Substitutions in a nanobody against flagellar protein FliS

Target, FliS from Bacillaceae: MDFLTEELLYQKTSQQLTAMLYEKAILNIEESIEHIHNKDFYTANENLKNTSDILHRLGVGLKYEAGVIAEQLDTIYNYVAERVVEGNMKKDITILQDAHRVLTEISAAWNKVMSEEVAQKRPSVHRKLSSYERQISTTTL

Starting nanobody (VHH): QLQLVESGGGLVQAGGSMRLSCAASRNFGIVLMGWHRQAPGKQRELVAKIFFSVTFYADSVKGRFTISRDNTKNTVYLQMNSLKVEDTAVYYCAAGGLLGPSFYWGQGTQVTVSS

A model of the two together, with the target as the first chain:
Amino acid sequence: MDFLTEELLYQKTSQQLTAMLYEKAILNIEESIEHIHNKDFYTANENLKNTSDILHRLGVGLKYEAGVIAEQLDTIYNYVAERVVEGNMKKDITILQDAHRVLTEISAAWNKVMSEEVAQKRPSVHRKLSSYERQISTTTL
Amino acid sequence: QLQLVESGGGLVQAGGSMRLSCAASRNFGIVLMGWHRQAPGKQRELVAKIFFSVTFYADSVKGRFTISRDNTKNTVYLQMNSLKVEDTAVYYCAAGGLLGPSFYWGQGTQVTVSS
Repeated sequence: MDFLTEELLYQKTSQQLTAMLYEKAILNIEESIEHIHNKDFYTANENLKNTSDILHRLGVGLKYEAGVIAEQLDTIYNYVAERVVEGNMKKDITILQDAHRVLTEISAAWNKVMSEEVAQKRPSVHRKLSSYERQISTTTL
Repeated sequence: QLQLVESGGGLVQAGGSMRLSCAASRNFGIVLMGWHRQAPGKQRELVAKIFFSVTFYADSVKGRFTISRDNTKNTVYLQMNSLKVEDTAVYYCAAGGLLGPSFYWGQGTQVTVSS
């Protein structure tokens, strides 16, 4: 299933788009590990290049939308990106599993924050897209 | 309101060890905890932070300081070994959630390393 079809992008908030990018990056790493096991290094390389593109998109889209924490998110995206590049170059599953673990933690925390925001009595019904959200909403994944 | 309570500072001889603790009043949404320090006449600088499960250290403390977190106690620790006179500073605990513009700070604890 294509998580980022053009129609779906028009219907999602920036928070939902970020969650979908995390899920896609996580899936790409999982698939790359399976391909490395099967010695399909070409397909693994393509999956991990896509992962690096997603991480770059997430990093480029960061603004002062979350203030200090946005700066910290950039730091951890760079950490993960470096692990993905090294894991791909070495075809090292252990390094890729570390990147996968960290992205999974971020995705879980993001989803928890999103569910708690919806559960509060102040939902944003007509929320405008931030510049971060607009930058990531045009991604072709 | 999130409150950060620091403990463990004081006077220590050079070459010695000290452990700082910082307890958060609640664990709601905290993904970033860490330590900064400010020596007299200097700017506040990052010492160490833990963001999710990833640790980061300033070059000046790598190999000597270790940051760790106990999520069951909402507490972050800074183990400081092989202390130097240059480590003398007020040490501030910091914490942040995933969203929001605020970075919460403790009141600071003095660490003094005597020669």

The site lay on the target's helices, within V68 to Y79 and R101 to E117. The binder's CDR2 faced target I76 and E105, while CDR3 reached target W110 and V113. Numbering is sequential along each chain.

Every structure and outcome here reflects a computational prediction, and nothing was measured at the bench. Each round began from the best design so far, the parent, and its substitutions were dropped unless noted as kept.

1. V31M and L98R changed a CDR1 residue that grazed target I69 and A109 and a CDR3 leucine seated against target L73, A109, W110 and V113. Applied to the starting design, they yielded a much looser predicted binder. No reliable pose emerged. Arginine probably suited that hydrophobic patch poorly, though neither substitution was tested alone.

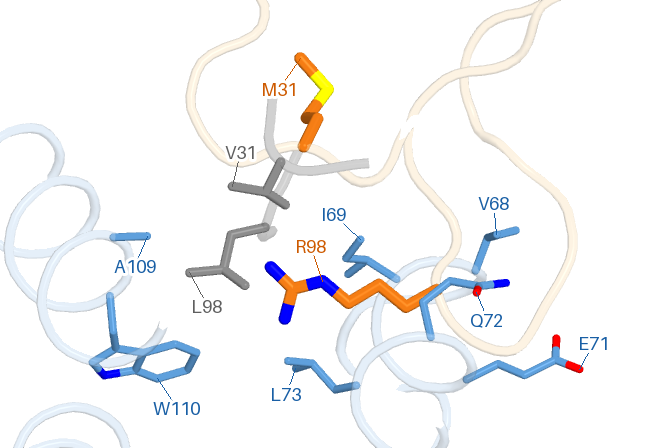
L98R and V31M laid onto the parent's pose near target L73, A109 and W110, with old side chains gray, new ones orange and target residues blue. Dashes in these pictures mark polar contacts in a single prediction; some don't hold up in repeat predictions, and the text doesn't count them.

2. F52G removed a CDR2 ring that lay against target I76, E105, I106 and A109. By the model's reckoning, the variant was a far weaker binder than the parent. It could not be placed with confidence. Glycine presumably left a gap between the helices and loosened the loop.

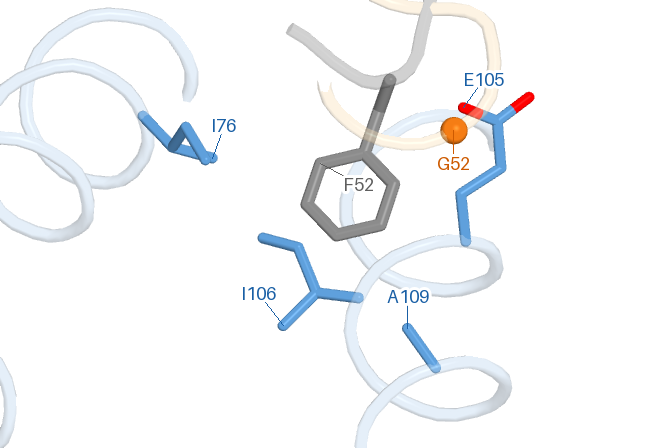
F52G with target I76, E105, I106 and A109.

3. V54N and L99N replaced a CDR2 valine touching target I76, Y79 and V102 and a CDR3 leucine touching target W110 and V113. The computed outcome was strongly negative for binding. The pose was uncertain. Burying polar amides against these nonpolar surfaces was probably costly, at either position or both.

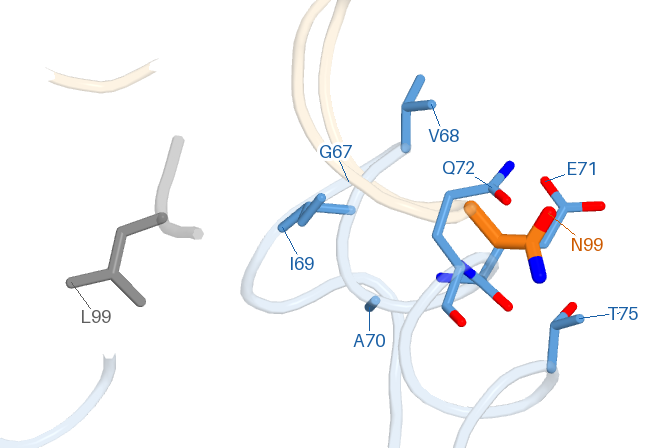
L99N laid onto the parent's pose, with target V68, I69, Q72 and T75.

4. S53A and L99G shortened a CDR2 serine hydrogen-bonded to target R101 and E105 and the leucine on target W110 and V113. Afterward, the predicted affinity was much lower. No dependable complex formed in the model. Losing the hydroxyl, the leucine's bulk or both could account for this.

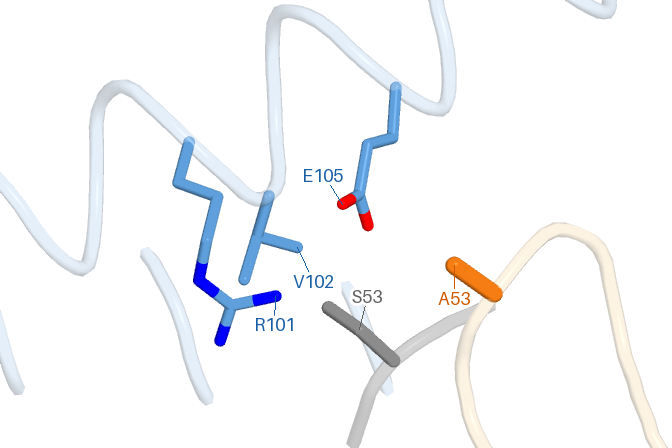
S53A with target R101, V102 and E105.

5. F51Y added a hydroxyl to a CDR2 ring resting on target I69, Q72, L73 and I76. Placed in the parent, it seemed favorable to modelled binding and was kept. Y51 gave up the I69 contact, retained the other three and hydrogen-bonded to the backbone of target L73. That bond plausibly supplied the gain.

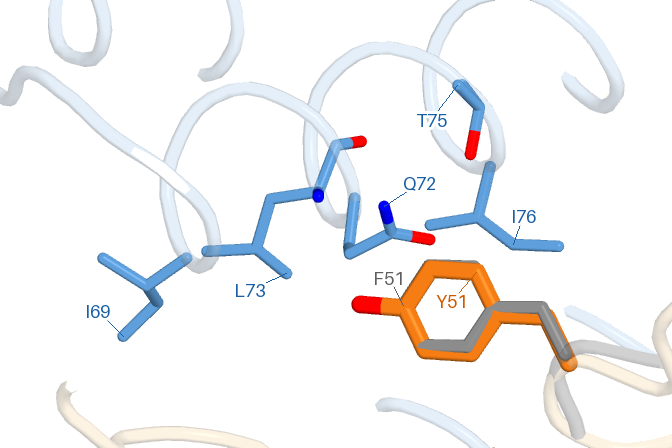
F51Y with target I69, Q72, L73 and I76.

6. S53E and L99I altered the serine bonded to target R101 and E105 and a leucine that, in this parent, leaned on target V113. The prediction read as a large loss in affinity. No trustworthy pose remained. Glutamate may have been repelled by target E105, or isoleucine's branching may have fitted badly.

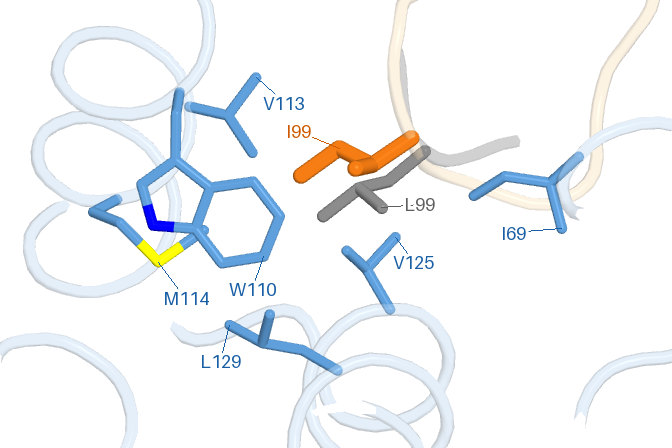
L99I laid onto the parent's pose near target W110, V113 and M114.

7. Y51F and F52L removed the hydroxyl bonded to target L73 and the ring on target E105, I106 and A109. Together they yielded a far looser computed binder. Its placement was unresolved. Since Y51F merely restored the starting residue, leucine seemed a poor stand-in for the broad ring at position 52.

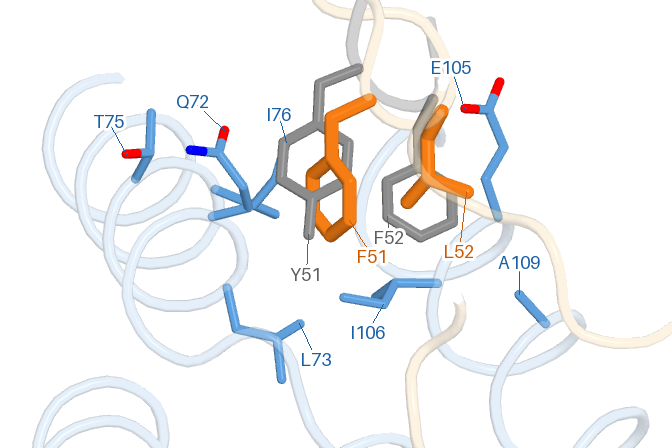
Y51F and F52L with target L73, I76, I106 and A109.

8. L32Y and Y51D exchanged a CDR1 leucine on target Q72 and the tyrosine on target Q72, L73 and I76. The model rated this variant a weaker binder than the parent. Y32 still met Q72, and binder F52 picked up target L73, but D51 held only Q72. A short, charged side chain probably covered the nonpolar surface poorly.

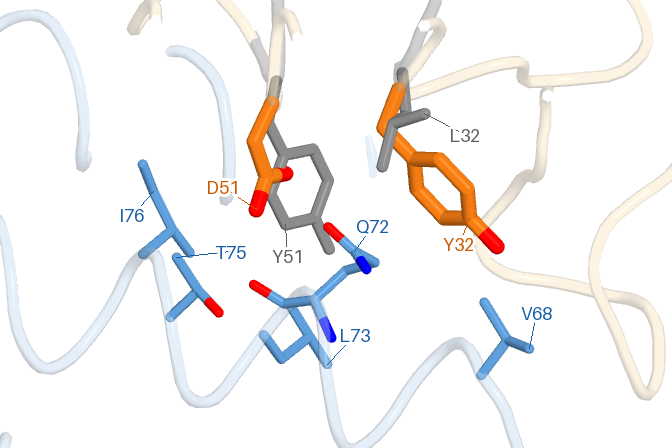
Y51D and L32Y with target Q72, L73 and I76.

9. L32Y and Y51L changed the same pair, both touching target Q72, with Y51 also on target L73 and I76. Against the parent, the computed outcome was positive for binding, and both were kept. Y32 lay on Q72 and L51 on target Q72, T75 and I76, while binder F52 lost target A109. Only position 51 differed from round 8, so leucine outdid aspartate, likely by being hydrophobic. The contribution of Y32 was not isolated.

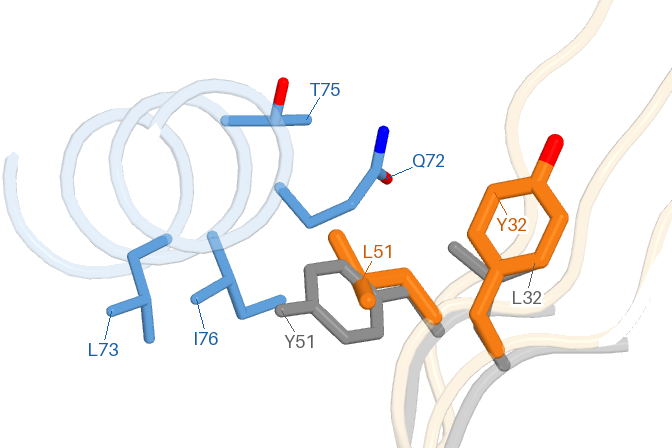
Y51L and L32Y with target Q72, T75 and I76.

10. L98F and S102G, both in CDR3, replaced the leucine on target L73, A109, W110 and V113 and a serine skimming target V68. The expected affinity was higher, and both were kept. F98 held the same four partners, G102 brushed target V68 and I69, and binder V31 gained target L73. The ring may have filled the patch better, although glycine could also have let the loop settle.

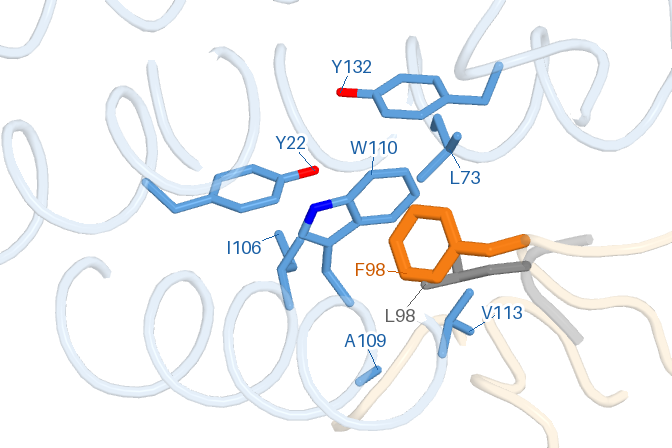
L98F with target Y22, L73, A109, W110 and V113.

11. Y32N and G97I changed the tyrosine on target Q72 and a CDR3 glycine just reaching target I69. In the model, they appeared unfavorable to binding. The pose shifted, and N32 hardly met Q72. Binder I97 and L99 made backbone hydrogen bonds to Q72, but binder K49 lost its bond there, and binder F28 and V31 left target E116 and L73, respectively. The missing ring or the added bulk could have unseated CDR1.

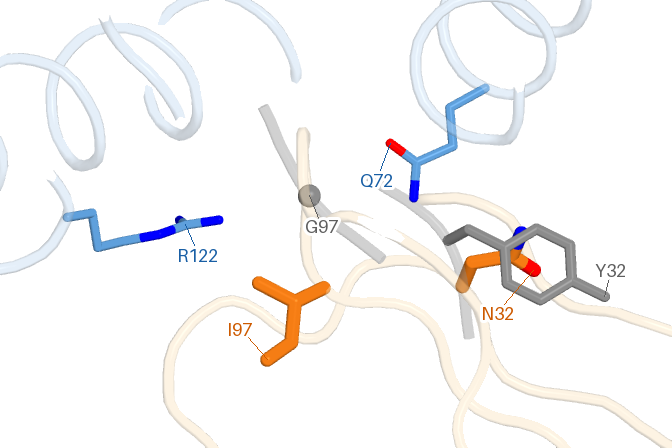
G97I and Y32N with target Q72 and R122.

12. G96I and F98D replaced a CDR3 glycine lightly touching target I69 and the ring on target L73, A109, W110 and V113. The prediction pointed to a steep loss in affinity. The binder took a different pose, in which neither new residue kept a steady contact. Charge in the hydrophobic patch was a likely cause, as was crowding at position 96.

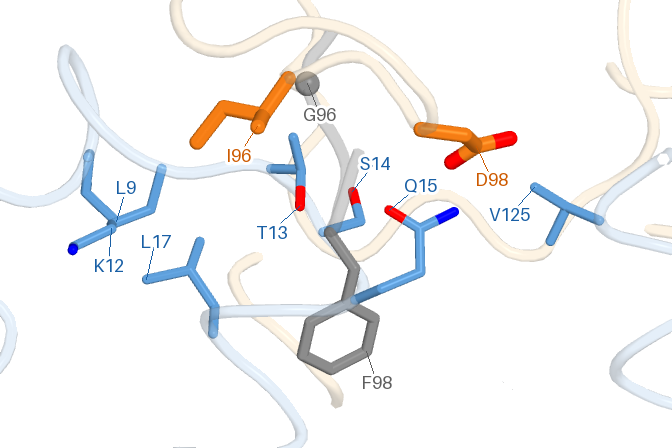
F98D and G96I, with the parent laid onto the new pose near target L9, K12, T13 and L17.

13. F52L and F98L swapped out two rings, one on target I76, E105 and I106, the other on target L73, A109, W110 and V113. The pair gave a much looser predicted binder. L52 lost E105, L98 lost V113, and binder F103 came off target Q72. Hydrophobicity alone seemed insufficient, with size or shape mattering at one or both positions.

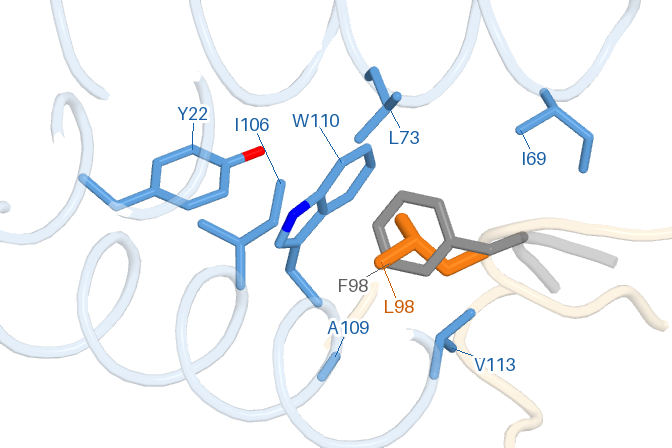
F98L with target L73, A109, W110 and V113.

14. Y32R replaced the CDR1 tyrosine resting on target Q72. By the model's estimate, this was a far weaker binder than the parent. In a shifted pose, R32 only grazed target V68 and Q72. Binder F52 gained target A109, but binder V31 lost target L73 and binder F103 lost target V68 and I69. The tyrosine had perhaps braced these neighboring contacts.

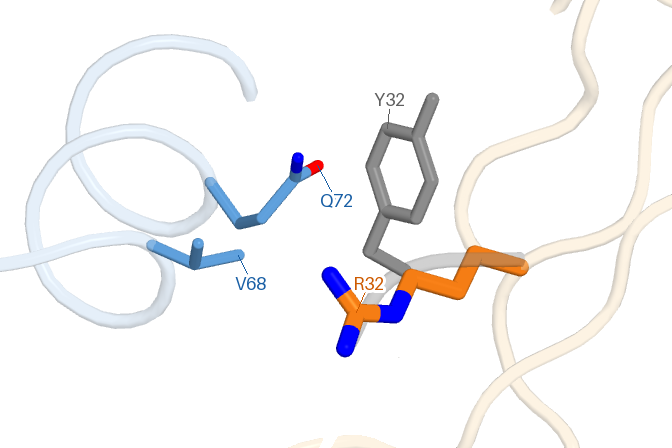
Y32R with target V68 and Q72.

15. Y32K put lysine in place of the same ring on target Q72. The computed outcome was sharply negative for binding. The pose moved, and K32 scarcely reached Q72. Binder K49 lost its hydrogen bond to Q72, and binder V31 and F103 left target L73 and I69, respectively. Like arginine, this flexible cation apparently could not reproduce the packing.

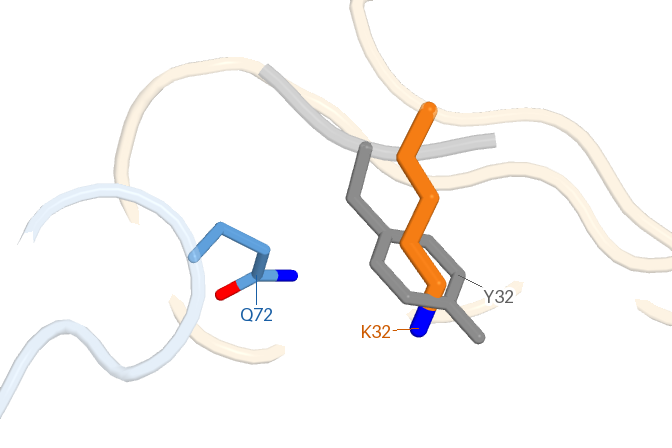
Y32K with target Q72.

16. G29A and V31E changed a CDR1 glycine skirting target A109, K112 and V113 and the valine on target L73. After these substitutions, the modelled affinity was lower. The pose shifted, leaving A29 faintly touching K112 and E31 against A109. Binder F52 and L99 gained contacts, but binder F28 lost target E116 and binder F103 lost target I69. Glutamate may have been unwelcome beside L73, though its effect was not separated from that of alanine.

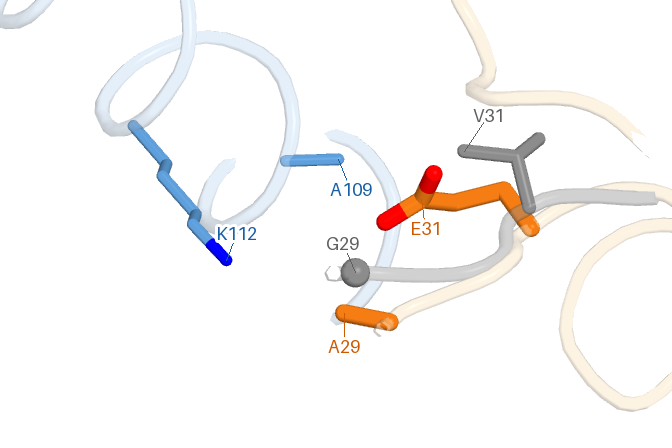
V31E and G29A, with the parent laid onto the new pose near target A109 and K112.

The best design overall came from round 10. It carried L32Y, F51L, L98F and S102G, had a confidently modelled interface and was predicted to bind far better than the start.

Final nanobody: QLQLVESGGGLVQAGGSMRLSCAASRNFGIVYMGWHRQAPGKQRELVAKILFSVTFYADSVKGRFTISRDNTKNTVYLQMNSLKVEDTAVYYCAAGGFLGPGFYWGQGTQVTVSS

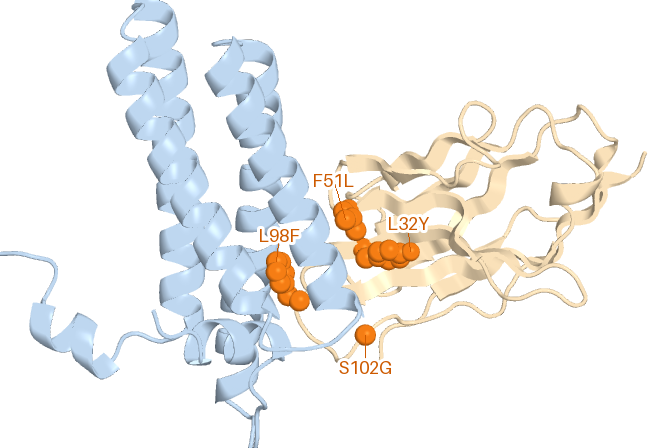
The final complex, with FliS pale blue, the nanobody pale orange and side chains that differ from the start as orange spheres.

Against FliS, the predictions favored a hydrophobic core with polar contacts at its edge. Binder positions 52 and 98 did best with phenylalanine, the first facing target I76 and I106, the second target L73, A109, W110 and V113. Around target Q72, they favored uncharged side chains able to pack, with Y32 and L51 the best pair tried. They also supported retaining binder S53 for its hydrogen bonds to target R101 and E105, nonpolar residues at 31, 54 and 99, and glycines at 96, 97 and 102, although those positions were only changed in paired substitutions. They disfavored a smaller side chain at 52, a positive charge at 32 and aspartate at 51, and probably a charge of either sign at 98.